The target is a DUF2019 domain-containing protein from Bacteroidota.

Target sequence: MTKRLEISRTEIEEKFLQHSVQHGVLYVNGDYKKANKLHKELHNLYNHAKEQREEELFSEMLDNPDEYVKLWAAIFTLKSKPDIAENILKKLSTNSKVKMTASATLHLWKEGKLELLL

Starting minibinder sequence: VKFSDLFGPDLFTLIEADGGEDGLVKLLKDNKDDEDLIEALEELAKKAGKFSRTFQAVLIVKFDKAEKDEEISKKIKKAAKKARKALEKAQ

Modelled complex:
Amino acid sequence: MTKRLEISRTEIEEKFLQHSVQHGVLYVNGDYKKANKLHKELHNLYNHAKEQREEELFSEMLDNPDEYVKLWAAIFTLKSKPDIAENILKKLSTNSKVKMTASATLHLWKEGKLELLL
Amino acid sequence: VKFSDLFGPDLFTLIEADGGEDGLVKLLKDNKDDEDLIEALEELAKKAGKFSRTFQAVLIVKFDKAEKDEEISKKIKKAAKKARKALEKAQ
């Protein structure tokens, strides 16, 4: 068996907070290359948290005041706690700087296509 | 609607500025039989890989909605479907 690098819950949380905000800024500015790099990092953090059974850290982030953090926390909470994540995304889709992505996320979730964003 | 309007911040601004309605879907409704718009959608399809993964996903949703909208012309729906499929492939 190949032993994988373990990262702490605190490190996952710190990188998640940093990358979700950075992705949001780069995405809005149209820096698609850098945004995609951060998307890959967010995807990796999601998988690390799942492998380490630390997924609840994302649902704990749903109360974060930063709308980019709320968006990614909700995306990463949809499969585990759909009712809570859906409520956050509905609020974001009506009045936030991420409303376009939040609305698209809800649509993809309903269609069973959340993987396009994970 | 020009091809350049479908890339960069101007597309984000256009979509966001429509408020509660889906801005891209409204644009497609309001420009029935616009050959420049059809050409712009075809260029978008050719360059689908240039967008971020997140924006590709957003556009896929918007084109899926457009394909189901009763008020959008068949010509525009065909172009939207081609663009959606190109975005899905670029994912």
């Amino acid at each position: 068996m190949t032993k994988r690098l373990e990262i702490s819950r605190t490190e996952i949380e710190e990188k998640f907070l940093q990358h979700s905000v950075q992705h949001g800024v780069l995405y809005v500015n149209g820096d698609y290359k850098k945004a995609n790099k951060l998307h890959k990092e967010l995807h990796n953090l999601y998988n690390h948290a799942k492998e380490q059974r630390e997924e609840e850290l994302f649902s704990e982030m749903l109360d974060n005041p930063d709308e980019y953090v709320k968006l990614w926390a909700a995306i990463f909470t949809l499969k585990s706690k759909p009712d809570i994540a859906e409520n956050i995304l509905k609020k974001l889709s009506t009045n936030s700087k991420v409303k376009m992505t939040a609305s698209a996320t809800l649509h993809l979730w309903k269609e069973g296509k959340l993987e396009l964003l994970l | 609607v020009k091809f350049s309007d479908l890339f960069g911040p101007d597309l984000f601004t256009l979509i966001e500025a429509d408020g509660g309605e889906d801005g891209l879907v409204k644009l497609l409704k309001d420009n029935k039989d616009d050959e420049d718009l059809i050409e712009a959608l075809e260029e978008l399809a050719k360059k689908a890989g240039k967008f971020s993964r997140t924006f590709q996903a957003v556009l896929i949703v918007k084109f899926d909605k457009a394909e189901k909208d009763e008020e959008i012309s068949k010509k525009i729906k065909k172009a939207a479907k081609k663009a959606r499929k190109a975005l899905e492939k670029a994912q």

The structures and binding outcomes described here are all computed predictions, with no affinity measurements behind them.

## Round 1: K50E+I60V

In the starting design, the first parent, loop residue K50 grazes target Y32, and I60 in helix 4 rests against target L116. With K50E+I60V, the design performs on a par with the parent in silico. E50 still grazes Y32, while the shorter V60 only just reaches L116, suggesting that close packing there is dispensable.

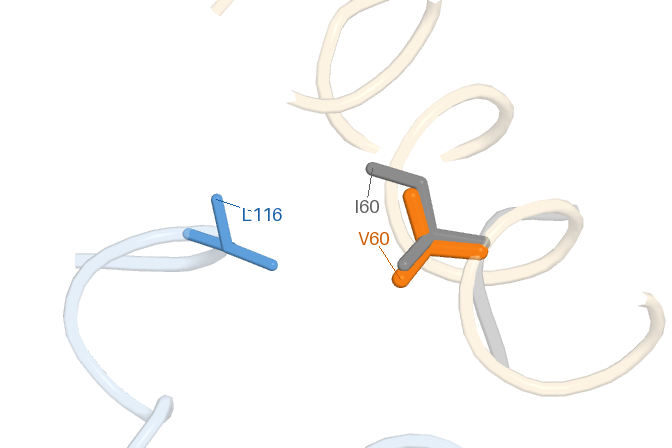
I60V beside target L116, with the old side chain in gray, the new one in orange and the target in blue. Here and below, any dashes link polar atoms that lie close in one sampled model; the text goes by what most predictions agree on, which may be fewer bonds.

## Round 2: A57R

A57R replaces a small helix 4 residue that lies against target L117. The predicted effect is strongly negative. R57 meets target L108 instead, and binder R53 loses its hydrogen bonds to the backbone of target E115 and L116. A long, charged side chain probably cannot fit among these leucines without disturbing its neighbours.

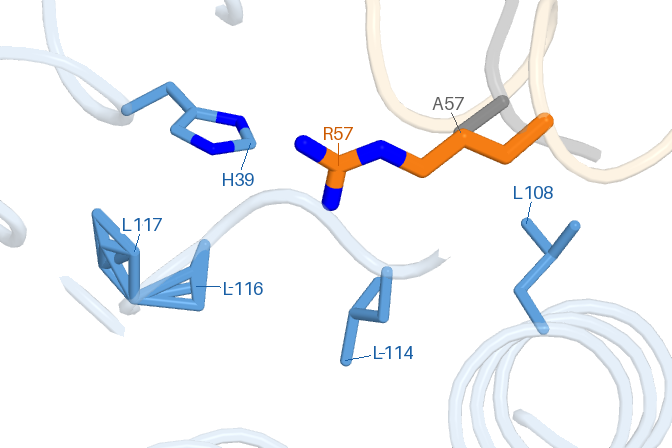
A57R with target H39, L108, L114, L116 and L117.

## Round 3: S52N+V61T

Loop residue S52 contacts target Y32, and V61 in helix 4 nestles against target A104, H107 and L108. S52N+V61T underperforms the parent by a wide margin in silico. The binder repositions, with N52 against target Y27 and T61 only skimming target L108, K113 and L116. Placing a hydroxyl in valine's largely nonpolar site is a plausible cause, but the two substitutions are not separated.

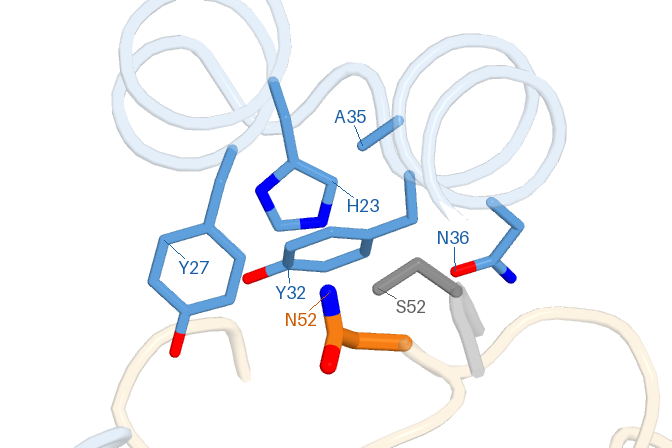
S52N with target H23, Y27, Y32, A35 and N36.

## Round 4: E88D

E88D shortens a helix 5 side chain that forms a salt bridge with target K113. The predicted effect is neutral. D88 has no lasting contact with the target, so the bridge appears to contribute little, as is common for ion pairs exposed to water.

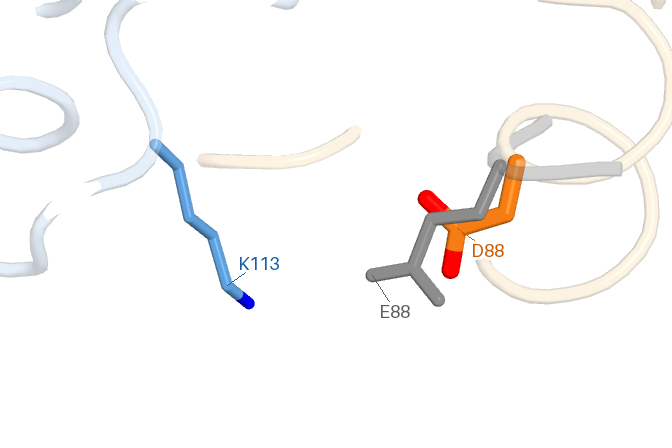
E88D near target K113.

## Round 5: K50W

K50W puts a large aromatic ring in place of the loop lysine that brushes target Y32. By the score, the variant is level with the parent. W50 also just brushes Y32, although the binder settles differently and its F51 trades contact with Y32 for a backbone hydrogen bond to target N36. The added bulk apparently finds no pocket to fill.

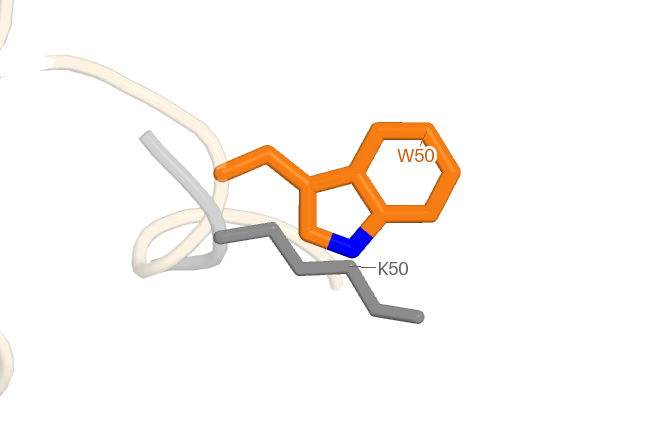
K50W, with no target residue near enough to show.

## Round 6: T54N

T54, in helix 4, lies against target H23 and Y27 and hydrogen-bonds to target H23 and H39. T54N is inferior to the parent by the score. N54 stays against H23 and Y27 but makes neither hydrogen bond. Threonine's compact, branched shape and hydroxyl may suit this partly polar site better than a longer amide.

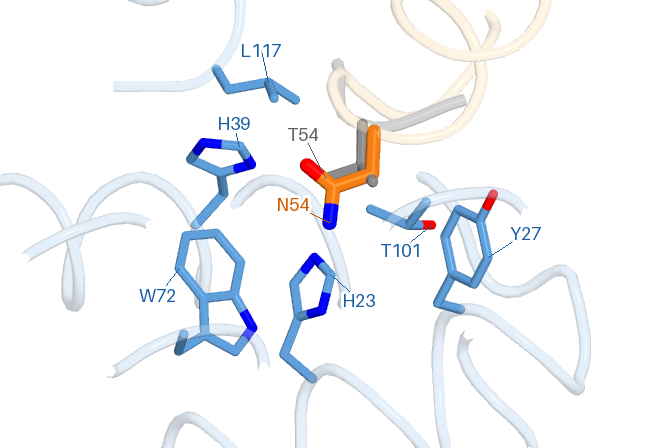
T54N with target H23, Y27, H39, W72, T101 and L117.

## Round 7: F55L

F55L removes an aromatic ring in helix 4 that touches target Y27 and M100. Predicted binding is essentially unchanged. L55 keeps Y27 and exchanges M100 for target Y32, which implies that this surface does not require an aromatic partner.

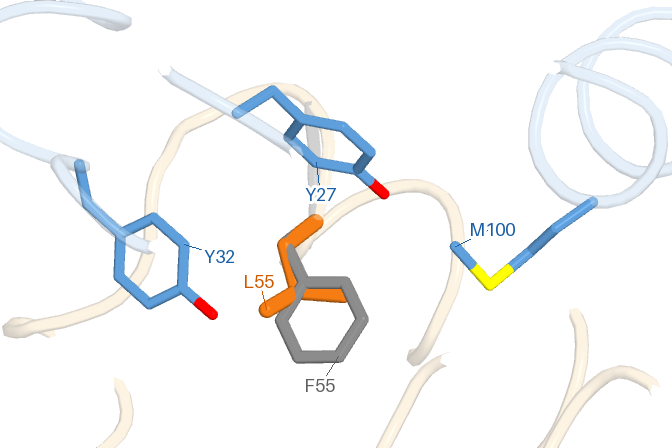
F55L with target Y27, Y32 and M100.

## Round 8: V58L+D64E

In helix 4, V58 contacts target M100, T101 and A104, while D64 hydrogen-bonds to target H107 and sits near the like charge of target E111. V58L+D64E matches the parent in silico. The binder moves, bringing L58 against A104 and H107, and E64 into a salt bridge with target K113. The new contacts may simply offset those lost, and neither substitution can be judged alone.

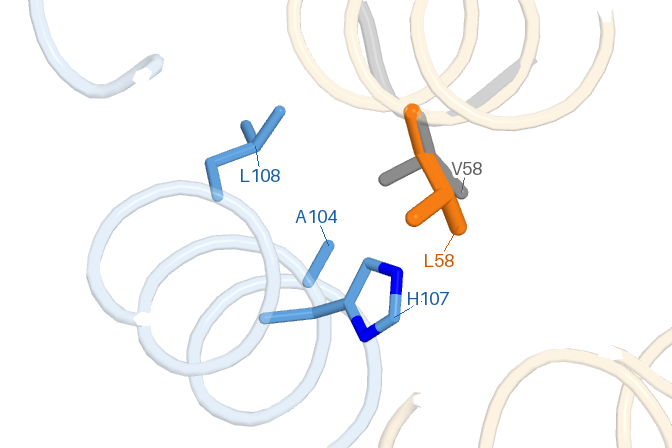
V58L with target A104, H107 and L108, the old binder superimposed on the new pose.

## Round 9: E16D

E16, in helix 1, has only glancing contact with target K99 and M100. For E16D, the predicted effect is negligible. D16 lies against K99 and forms a salt bridge with it, but the attraction may be cancelled by the cost of stripping water from both charges.

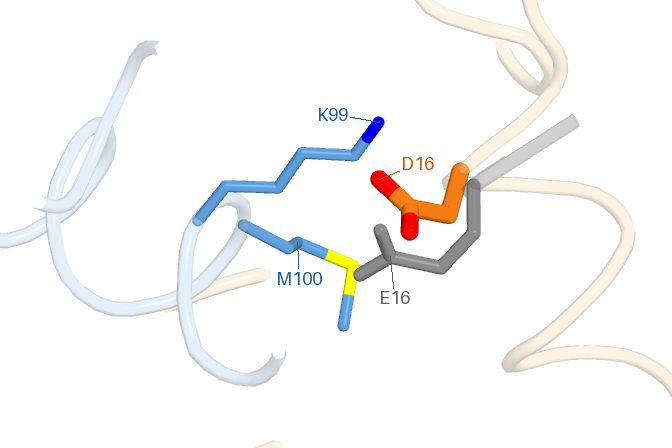
E16D with target K99 and M100.

## Round 10: F12M

F12M substitutes a flexible side chain for the helix 1 ring that leans on target Y27 and M100. The score does not meaningfully separate variant from parent. M12 touches target Y27 and Y32, much as L55 does, suggesting that this patch accepts different shapes.

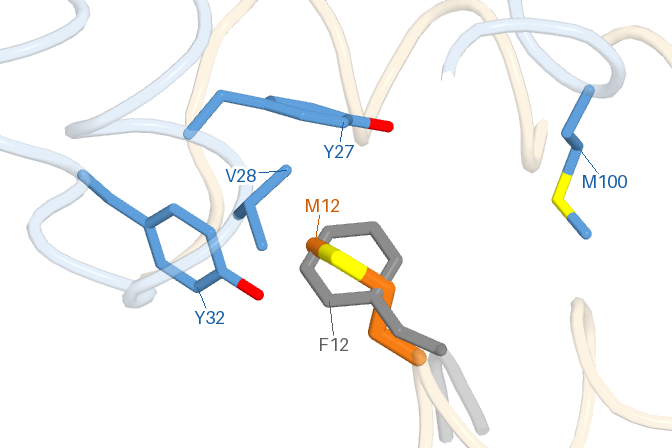
F12M with target Y27, V28, Y32 and M100.

## Round 11: F12E

F12E places a charge at the same position, where the parent's phenylalanine meets target Y27 and M100. This variant also ties with the parent in silico. E12 gives up both contacts and merely grazes target Y32. Despite its hydrophobic packing, F12 therefore seems to supply little of the predicted affinity.

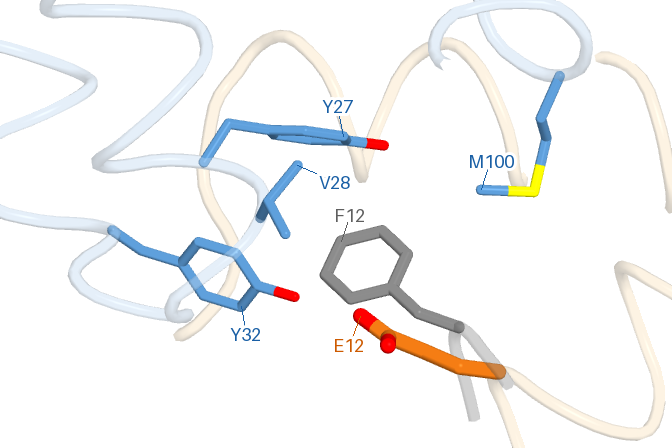
F12E with target Y27, V28, Y32 and M100.

## Round 12: V61I

V61I adds one carbon to the helix 4 valine seated against target A104, H107 and L108. The variant is far inferior by the score. No reliable binding arrangement emerges, so its contacts cannot be interpreted. Together with round 3, this suggests a snug site that needs both valine's size and its nonpolar character.

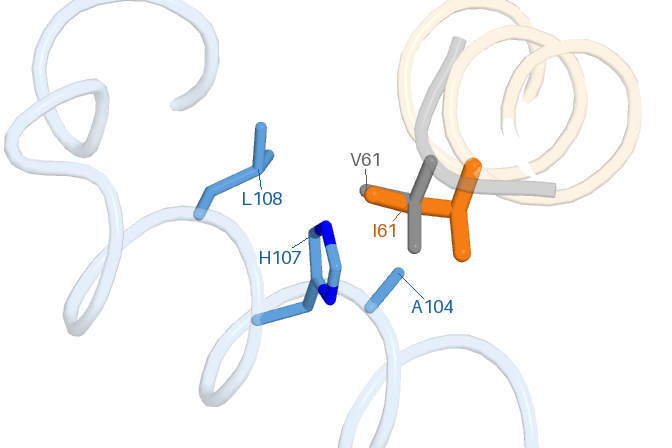
V61I with target A104, H107 and L108.

## Round 13: I15L

I15L moves the branch point of a helix 1 side chain that touches target M100. The predicted effect is close to nil. L15 retains the contact, and the flexible methionine can presumably accommodate either isomer.

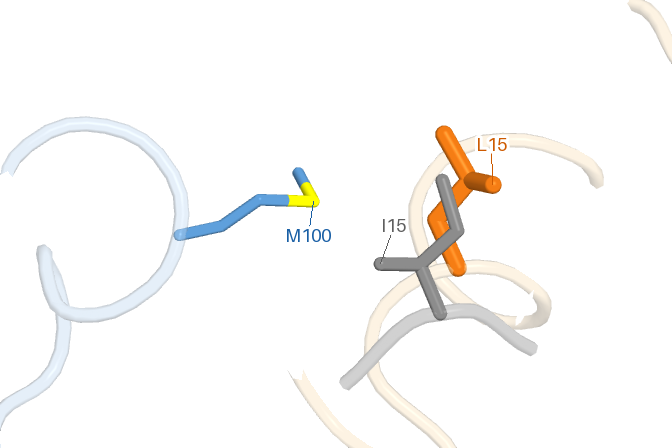
I15L beside target M100.

## Round 14: P9K

P9K replaces a helix 1 proline that makes no persistent contact with the target. The variant outperforms the parent in silico and becomes the new parent. K9 also stays clear of the target, so the contacts do not explain the gain. A change in the local backbone or in the binder's charge could be responsible.

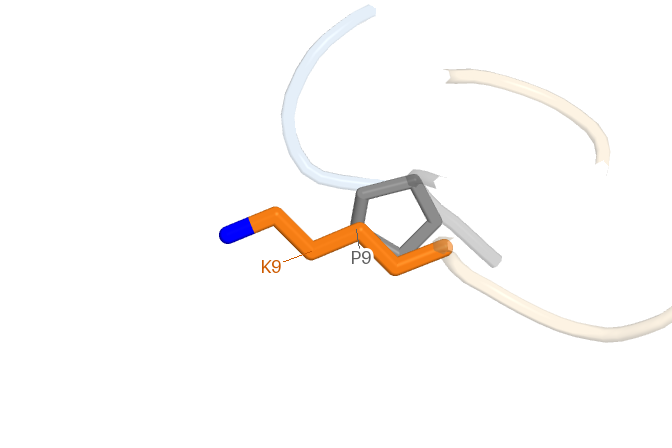
P9K, with no target residue within drawing range.

## Round 15: D5K+Q91Y

D5 is a loop residue away from the interface, and the C-terminal Q91 rests on target L116. The predicted effect of D5K+Q91Y is positive, and both substitutions join P9K in the parent. K5 remains out of contact, while Y91 lies against target N36 and K40. Binder T54 gains packing with target W72 and T101 but loses its hydrogen bonds to H23 and H39, so those bonds alone may not explain round 6. The tyrosine's broad ring could add useful contact, although its contribution cannot be separated from the charge reversal at position 5.

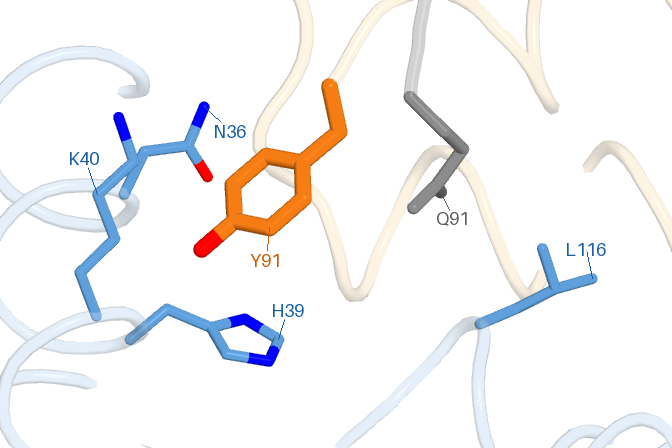
Q91Y with target N36, H39, K40 and L116.

## Round 16: F55E

In the current parent, F55 of helix 4 touches only target Y27. F55E is comparable to that parent by the score. E55 still lies against Y27, while binder F12 loses its own contact with that tyrosine. Tolerance of both leucine and glutamate suggests that position 55 sits on a permissive edge of the interface.

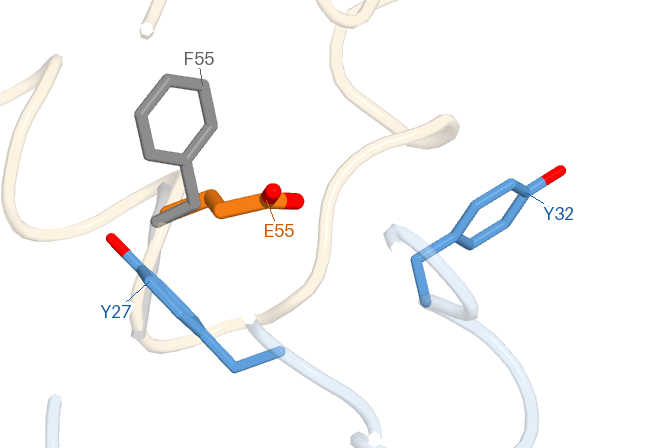
F55E with target Y27 and Y32.

## Round 17: D18G

D18G removes the side chain of a loop residue that does not consistently touch the target. In silico, the variant underperforms the parent severely. G18 makes no regular contact either, but binder R53 loses its hydrogen bond to the backbone of target L116, and binder E88 its salt bridge to target K113. Since that bridge is dispensable in round 4, a likelier cause is indirect: glycine may loosen a loop that helps position the binding helices.

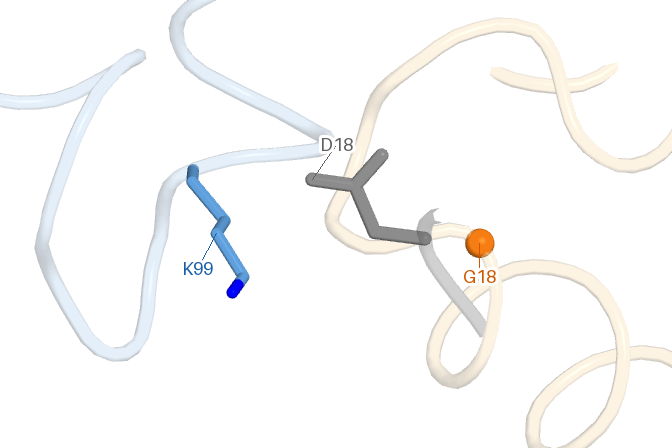
D18G near target K99.

## The final design and the target's preferences

The best design overall is the round 15 variant, D5K+P9K+Q91Y. It outperforms the starting design in silico and has a confidently predicted interface.

Final sequence: VKFSKLFGKDLFTLIEADGGEDGLVKLLKDNKDDEDLIEALEELAKKAGKFSRTFQAVLIVKFDKAEKDEEISKKIKKAAKKARKALEKAY

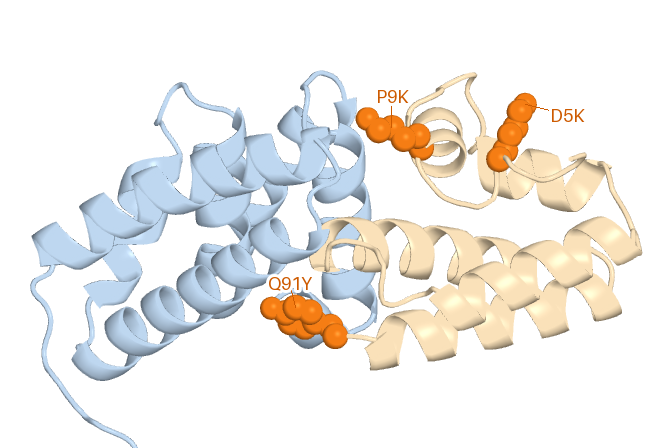
The final complex, with the target in pale blue, the binder in pale orange and the side chains that differ from the start as orange spheres.

The predictions favor an interface carried by binder helix 4, with compact side chains at its centre. They prefer alanine at 57 against target L117, valine at 61 against target A104, H107 and L108, and threonine at 54 among target H23, Y27, W72 and T101. Binder R53, which contacts target N36, H39 and the L116 backbone, is retained throughout but never tested by substitution.

The margins are less demanding. Binder positions 12, 50 and 55, facing target Y27 and Y32, accept hydrophobic or charged residues, and position 15 takes either leucine or isoleucine. Making a salt bridge to target K99 or breaking one to K113 barely alters predicted binding.

Outside the central patch, the predictions favor lysine at binder position 9, lysine at 5 together with tyrosine at 91, and keeping aspartate at 18. They argue against glycine at 18, asparagine at 54, a large charged residue at 57, and a larger or, less certainly, a polar side chain at 61.